Q: The target is a DUF1493 family protein from Pseudoalteromonas, and the binder is a 67-residue minibinder. The structures and every verdict on binding here are computed by models, not measured.

Target sequence: MSKDKYEKQVLDFVSLSCSIPVQKLTMSSTLQGKLGLDGDDADEFMNSFFEEFHIDRSSFNFEKYFSNESSINPFSLFWKSKKRSIEKIDLSMLANAVKTRRW

Starting binder, the first baseline: MSLRRVRYRIISAYFDGDPARRSRRYRRAIRGLDALLAGAPNPRSRRTRKIAALRQRVVELRREVEA

This is the structural model for those sequences.
């Protein structure tokens, strides 16, 4: 029951970018989970998203959402002098950013 | 030409405001995807299935523009 033109634009963008049928996507699908975006792929996706929709990205903090814990140095996380937290990005957040032209 | 580059060309075409140019850009993208499929060493691979799925989506987008 999508009623939002911004939701349709996001579904099409994601489907084309990730080769996922739109029927398998919902507004609850996450970039980190369903789309499986990581590191460089996530950076490229977010850059393309902000550019295509002309979104103000000044508030976007990449490392808030895409930690490089897949860096193969798990030892560096042993001492918690710097804590990282990972928040999820779902498609509803993308649709809201498209609607408002800002992150 | 890589699959990633073809994807970005399709996305750029999707947002083109000129319907006739959108249709031509989709057609060109379909030809690019067909070339990638023809060069695939394993037609049942996961990558080949992704290319085929993307091709089908572009065919649908082109039909919508031309309707």
């Amino acid at each position: 029951m999508s009623k939002d033109k911004y939701e349709k634009q996001v579904l099409d963008f994601v489907s084309l970018s990730c080769s996922i049928p739109v029927q398998k996507l919902t507004m609850s699908s996450t970039l980190q989970g369903k789309l499986g975006l990581d590191g460089d792929d996530a950076d490229e996706f977010m850059n393309s998203f902000f550019e295509e929709f002309h979104i103000d990205r000044s508030s976007f903090n990449f490392e808030k959402y895409f930690s490089n814990e897949s860096s193969i140095n798990p030892f560096s996380l042993f001492w918690k002098s710097k804590k990282r937290s990972i928040e999820k990005i779902d498609l509803s957040m993308l649709a809201n950013a498209v609607k408002t032209r800002r992150w | 030409m890589s699959l990633r580059r073809v994807r970005y060309r399709i996305i750029s075409a999707y947002f083109d405001g000129d319907p006739a140019r959108r249709s031509r850009r989709y057609r060109r993208a379909i030809r690019g995807l067909d070339a990638l499929l023809a060069g695939a060493p394993n037609p049942r691979s996961r990558r080949t299935r992704k290319i085929a799925a993307l091709r089908q989506r572009v065919v649908e987008l082109r039909r919508e523009v031309e309707a």

Q: The first edit is Tyr14Arg, in the binder's helix 1. Tyr14 hydrogen-bonds to the target's Asp12 and lies against Asp12 and Leu16. Would you expect Tyr14Arg to destabilise the binder–target complex?

A: Yes, the complex is predicted to be destabilised, so the baseline stays. The model gives no reliable placement for Arg14. Arginine could in principle pair with Asp12, but it lacks tyrosine's aromatic ring, which probably suits Leu16 better.

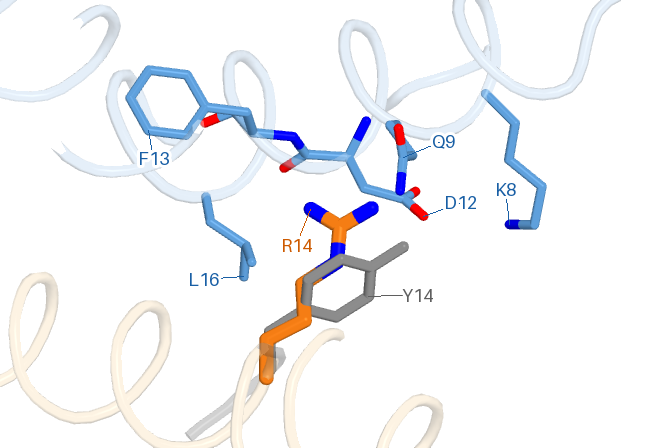
Tyr14Arg in close-up, with the old side chain in gray, the new one in orange and the target's Lys8, Gln9, Asp12, Phe13 and Leu16 in blue. In every panel, a dashed line is a polar contact in that particular model; some don't hold up in repeat predictions, and the text doesn't count them.

Q: The next step tries Lys50Asn on the same baseline. Lys50, in helix 3, rests against the target's Ser19. Rate Lys50Asn: helps, hurts, or neutral?

A: Neutral, by prediction, and the baseline is unchanged. Asn50 still rests against Ser19 and adds a hydrogen bond to it from its own backbone. Ser19 is small and polar, so it probably accepts either side chain.

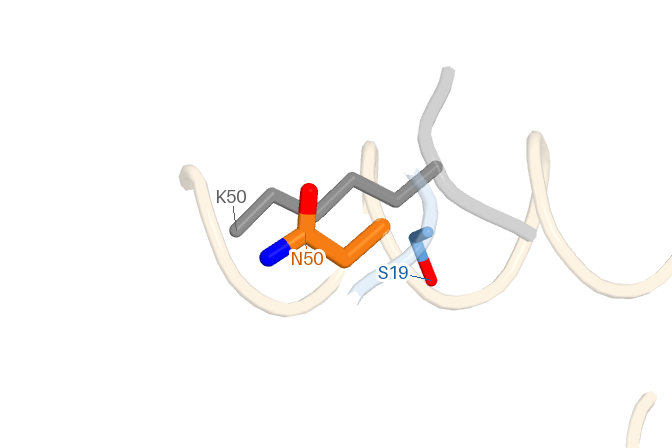
Lys50Asn beside the target's Ser19.

Q: Now Phe15His, in helix 1. Phe15 lies against the target's Glu52 and Phe53. Would the binder bind better or worse after Phe15His?

A: Worse, apparently, in the model's ranking; Phe15 is kept. His15 has no dependable predicted position. Histidine is more polar than phenylalanine, which probably makes it a poorer neighbour for Phe53.

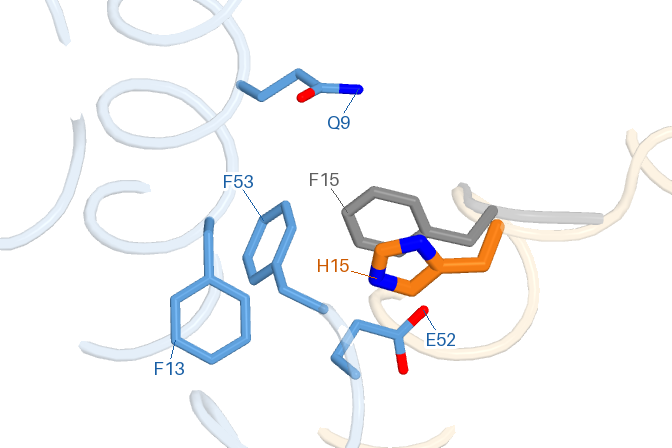
Phe15His with the target's Gln9, Phe13, Glu52 and Phe53.

Q: The same position gets another edit, Phe15Asn, again replacing the ring that lies against Glu52 and Phe53. Does the Phe15Asn variant hold on to the target more tightly?

A: Seemingly not; its grip is predicted to loosen, and the baseline stands. The contacts of Asn15 can't be read with confidence. Asparagine is small and polar, with no ring to offer Phe53, which likely costs greasy contact.

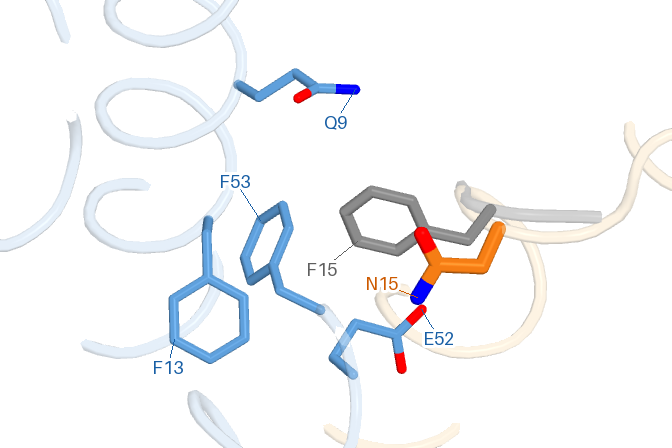
Phe15Asn with the target's Gln9, Phe13, Glu52 and Phe53.

Q: Next is Arg7Ala, in helix 1. The side chain of Arg7 hydrogen-bonds to the backbone of the target's Leu16 and Ser17, and also to Ser19, while lying against Ser17. Would you expect Arg7Ala to destabilise the complex?

A: Yes, the complex is likely destabilised, according to the prediction, so Arg7 stays. The variant's pose is too uncertain to list new contacts. Alanine's side chain can't form hydrogen bonds, so the loss of Arg7's is the likely reason.

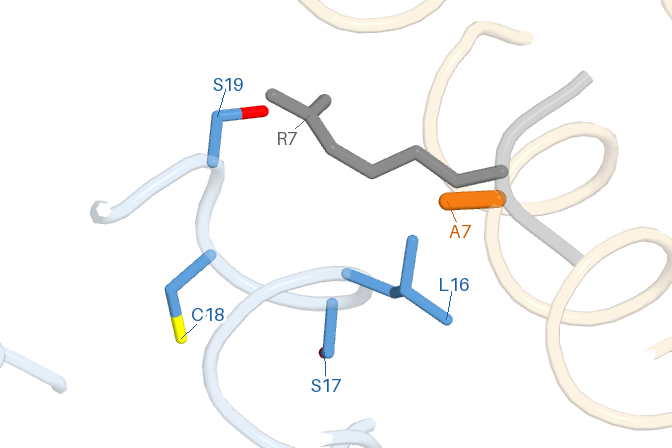
Arg7Ala with the target's Leu16, Ser17, Cys18 and Ser19.

Q: This step combines three edits: Arg4Ala and Tyr8Asn in helix 1, and Arg57Tyr in helix 3. Arg4 forms salt bridges with the target's Asp41 and Glu44, Tyr8 touches Ser48, and Arg57 forms a salt bridge with Asp12 while sitting near the like-charged Lys8. Rate the combination: helps, hurts, or neutral?

A: Hurts, by prediction, and none of the three is kept. No new contacts can be trusted. Removing two arginines that pair with target acids may matter, but the step can't say which edit does the damage.

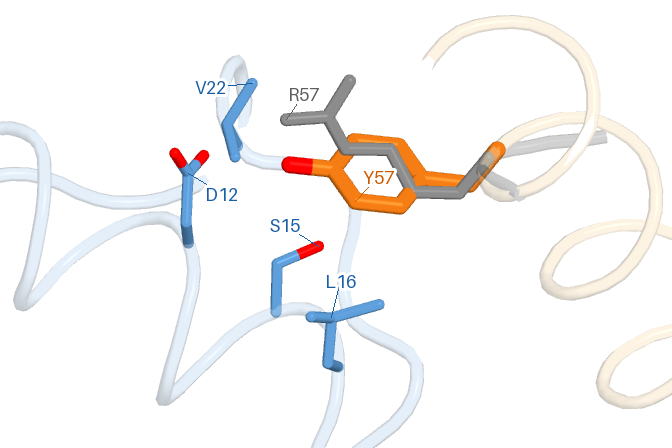
Arg57Tyr, one of the three edits, with the target's Asp12, Ser15, Leu16 and Val22.

Q: Now Arg5Glu, in helix 1. Arg5 has no lasting contact with the target. Would the binder bind better or worse after Arg5Glu?

A: Better, and by a large margin in the prediction. Arg5Glu joins the baseline. Glu5 doesn't touch the target either. Elsewhere, Arg57 now lies against Ser15, Leu16 and Val22, while Arg4 loses its packing against Glu44 and Ile11 its contact with Leu16. These shifts don't clearly explain so large a gain.

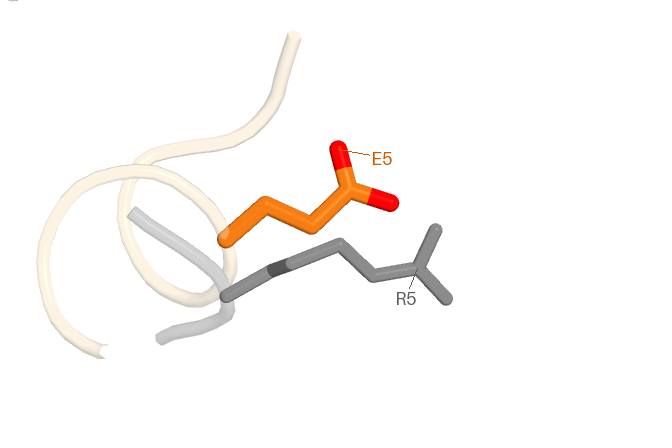
Arg5Glu, where no target residue is close enough to be drawn.

Q: On the baseline with Glu5, the next step pairs Glu60Phe with Glu64Arg, both in helix 3. Glu60 only grazes the target's Gln23, and Glu64 forms a salt bridge with Lys8. Does this variant hold on to the target more tightly?

A: Seemingly not; its predicted grip loosens greatly, and both edits are dropped. The binder shifts on the target, and neither new side chain keeps a lasting contact. Tyr8, Ile11 and Phe15 gain contacts, but Arg7 loses its bond to Ser17's backbone, Ile10 leaves Leu16 and Lys50 leaves Ser19. Losing the Lys8 salt bridge may contribute, though the edits aren't separated.

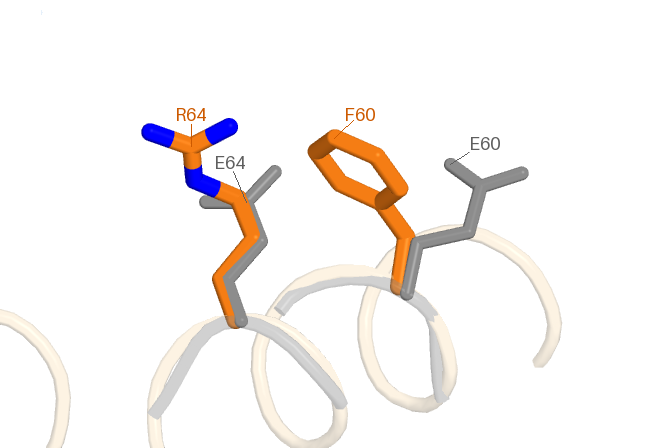
Glu64Arg and Glu60Phe, with no target residue close enough to be drawn.

Q: Three edits come next: Ser2Thr in the leading loop, Ile10Lys in helix 1 and Leu61Phe in helix 3. Ser2 has no lasting target contact, while Ile10 and Leu61 both lie against Leu16. Would you expect this combination to destabilise the complex?

A: Yes, the complex is predicted to be strongly destabilised, and the baseline doesn't move. The new contacts are unresolved. A charged lysine is probably a poor match for greasy Leu16, but the result belongs to all three edits together.

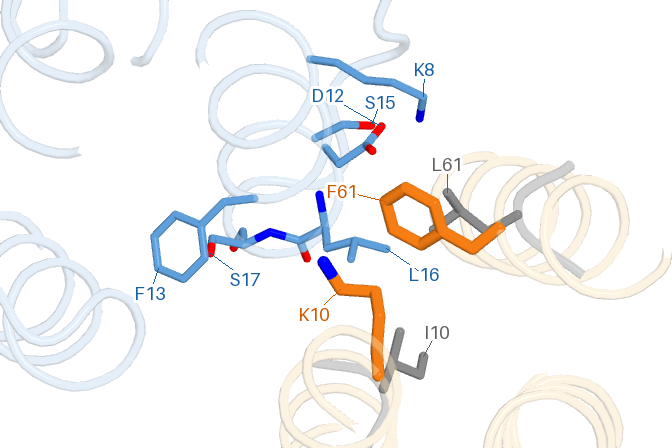
Leu61Phe and Ile10Lys with the target's Lys8, Asp12, Phe13, Ser15, Leu16 and Ser17.

Q: Next, Leu54Ala alone, in helix 3. Leu54 lies against the target's Leu16. Rate Leu54Ala: helps, hurts, or neutral?

A: Hurts, and badly, in the prediction; Leu54 stays. Ala54 has no trustworthy pose. Alanine is much smaller, so it probably gives up greasy contact with Leu16.

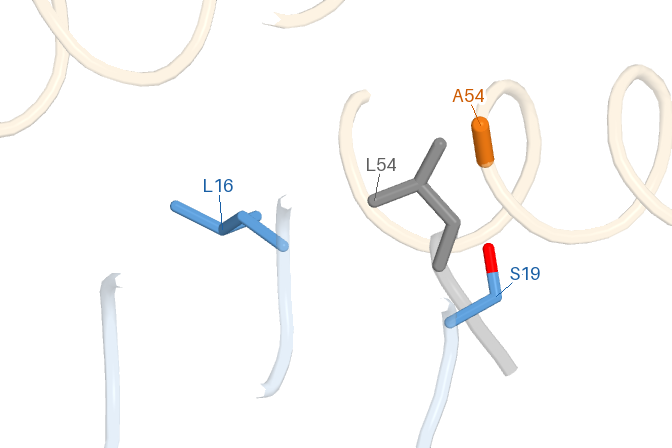
Leu54Ala with the target's Leu16 and Ser19.

Q: Now three helix 3 edits together: Arg57Val, Leu61Phe and Glu64Arg. Arg57 pairs with Asp12, sits near Lys8 and touches Ser15, Leu16 and Val22; Leu61 touches Leu16; Glu64 pairs with Lys8. Would the binder bind better or worse after these edits?

A: Better, by prediction, and all three join Glu5 in the baseline. Val57 meets Ser15, Leu16 and Ser19. Phe61 reaches Asp12, Ser15, Leu16 and Val22. Arg64 takes up a salt bridge with Asp12, despite sitting near Lys8. Lys50 and Leu54 lose their contacts with Ser19 and Leu16. Wider greasy contact may outweigh that, but no single edit can claim the gain.

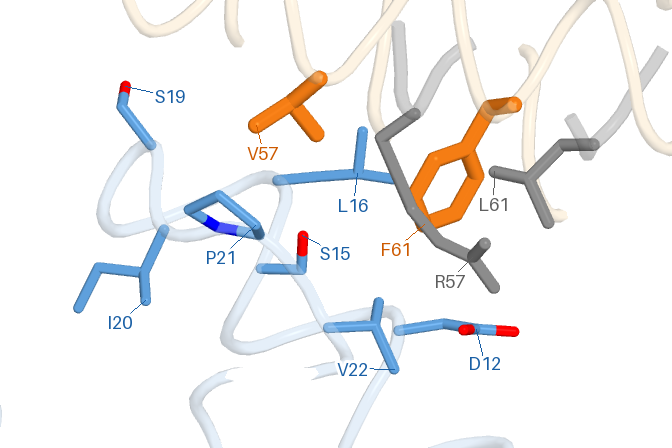
Arg57Val and Leu61Phe with the target's Asp12, Ser15, Leu16, Ser19, Ile20, Pro21 and Val22.

Q: From this new baseline, the step is Tyr8His, Ile10Arg and Val57Leu. Tyr8 now only brushes Glu52, Ile10 touches Leu16, and Val57 touches Ser15, Leu16 and Ser19. Does this variant hold on to the target more tightly?

A: Seemingly not; its grip is predicted to loosen greatly, and the baseline is kept. The new side chains can't be placed reliably. Putting a charged arginine where Ile10 met Leu16 may be costly, but the three effects are tangled.

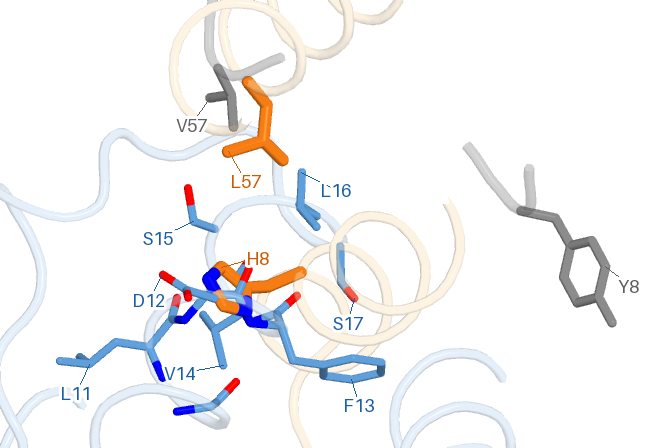
Val57Leu and Tyr8His with the target's Gln9, Leu11, Asp12, Phe13, Val14, Ser15, Leu16 and Ser17.

Q: Next, Phe61Asp. Phe61 lies against Asp12, Ser15, Leu16 and Val22. Would you expect Phe61Asp to destabilise the complex?

A: Yes, the complex is likely strongly destabilised, the model suggests, so Phe61 remains. The pose is unsettled. An acid here probably suits neither the like-charged Asp12 nor the greasy Leu16 and Val22.

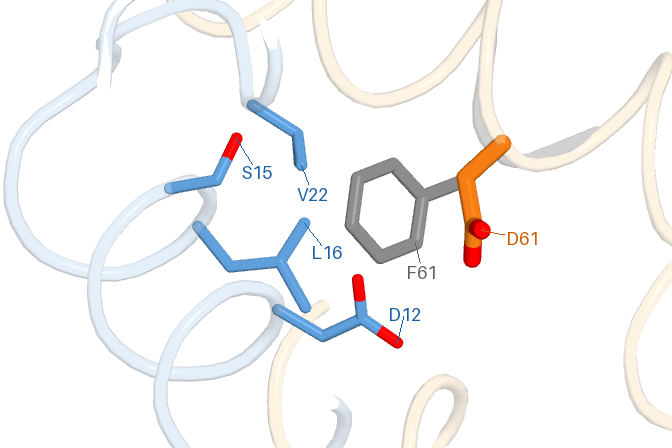
Phe61Asp with the target's Asp12, Ser15, Leu16 and Val22.

Q: The same phenylalanine, with its four neighbours, is now edited to leucine: Phe61Leu. Rate it: helps, hurts, or neutral?

A: Hurts, by prediction, and the baseline stays put. Leu61 keeps only Leu16. Ile11 and Leu54 gain contact with Leu16, and Ala53 with Ser19. The lost contacts at position 61 fit the drop, but the gains elsewhere leave that account incomplete.

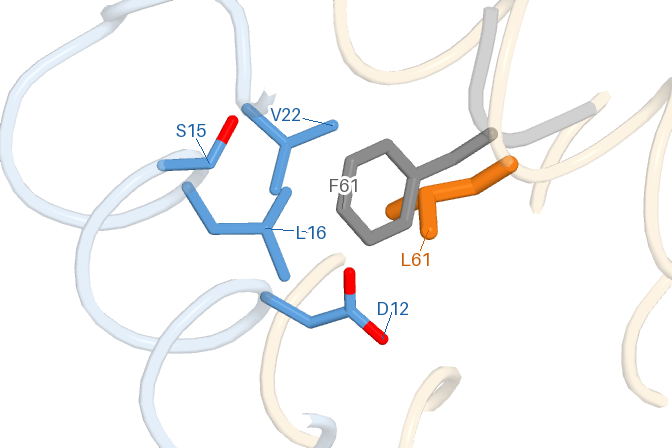
Phe61Leu with the target's Asp12, Ser15, Leu16 and Val22.

Q: Now Tyr14Lys, Val57Leu and Phe61Trp together. Tyr14 bonds to Asp12 and touches Leu16, Val57 touches Ser15, Leu16 and Ser19, and Phe61 covers Asp12, Ser15, Leu16 and Val22. Would the binder bind better or worse?

A: Worse, apparently, and by a wide predicted margin; nothing is carried forward. No new contacts are clear. Losing Tyr14's ring may contribute, but the step doesn't isolate it.

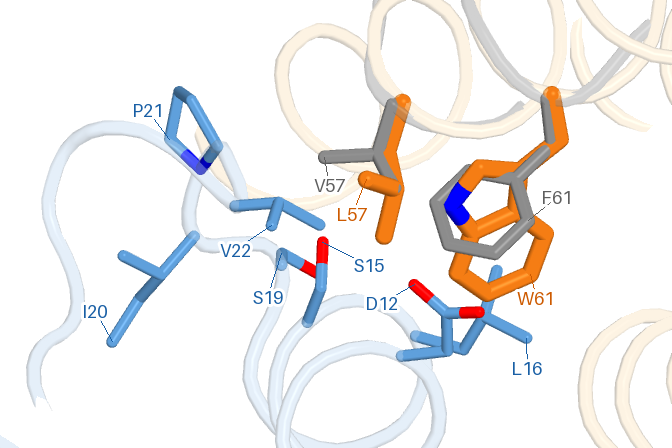
Val57Leu and Phe61Trp with the target's Asp12, Ser15, Leu16, Ser19, Ile20, Pro21 and Val22.

Q: The next step pairs Phe15Leu with Val57Met. Phe15 touches Glu52 and Phe53; Val57 touches Ser15, Leu16 and Ser19. Does this variant hold on to the target more tightly?

A: Seemingly not; its predicted grip loosens greatly, and both old residues stay. The model settles on no clear pose. Both new side chains are greasy, so polarity doesn't explain the result, and the edits can't be told apart.

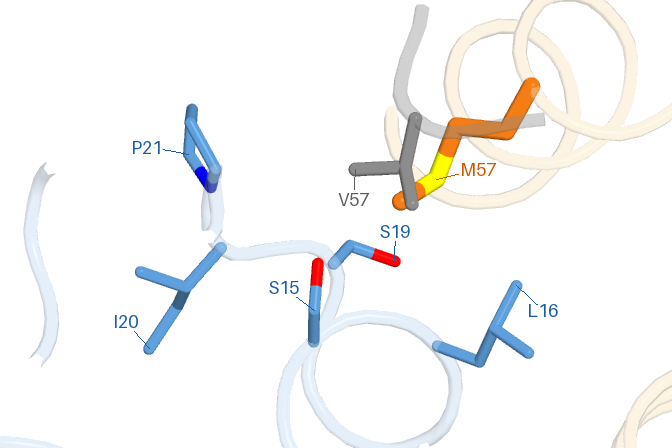
Val57Met with the target's Ser15, Leu16, Ser19, Ile20 and Pro21.

Q: Now Phe61Val with Val65Ile, both in helix 3. Phe61 touches Asp12, Ser15, Leu16 and Val22, while Val65 has no lasting contact. Would you expect this pair to destabilise the complex?

A: No, the complex is likely stabilised, by prediction, and both edits enter the baseline. Val61 keeps Asp12 and Leu16, and Ile65 just reaches Lys8 and Asp12. Val57 gains Pro21, Glu60 hydrogen-bonds to Gln23, and Arg64's backbone bonds to Lys8. These added contacts may make up for the smaller residue at 61, but the pair shares the credit.

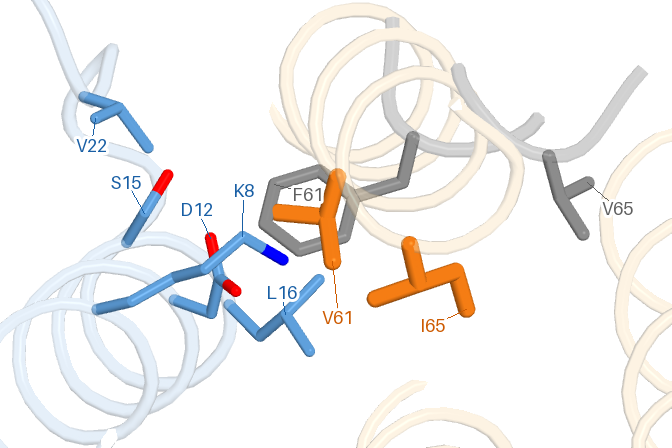
Phe61Val and Val65Ile with the target's Lys8, Asp12, Ser15, Leu16 and Val22.

Q: Which design is best overall?

A: This last baseline, predicted to bind far better than the start. It carries Arg5Glu, Arg57Val, Leu61Val, Glu64Arg and Val65Ile.

Final binder: MSLREVRYRIISAYFDGDPARRSRRYRRAIRGLDALLAGAPNPRSRRTRKIAALRQVVVEVRRRIEA

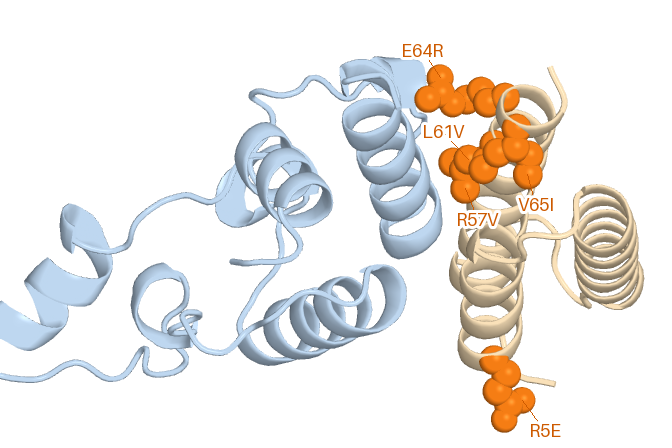
The whole final complex, with the target in pale blue, the binder in pale orange and the side chains that differ from the start as orange spheres.

Q: What does this target want from a binder?

A: The predictions favor a greasy centre around the target's Leu16, ringed by polar anchors. In helix 1, they favor keeping Arg7 for its hydrogen bonds, Tyr14 for its ring and its bond to Asp12, and Phe15 beside Phe53. Ile10 should probably stay greasy, though its charged replacements were tried only in groups. Arg4 pairs with Glu44, but its value was never isolated.

In helix 3, valine at 57 and 61 belongs to the best design, and Arg64 pairs with Asp12. All three arrived in combinations, and Glu64Arg also appears in a failed one. At 61, an acid looks especially poor, and leucine alone ranks below phenylalanine. Cutting Leu54 to alanine is costly in the one background tested, although the final pose no longer relies on its contact. Position 50 tolerates lysine or asparagine.

Glu5 is the one large gain from a single edit, yet it touches nothing on the target. Contacts alone, then, don't tell the whole story.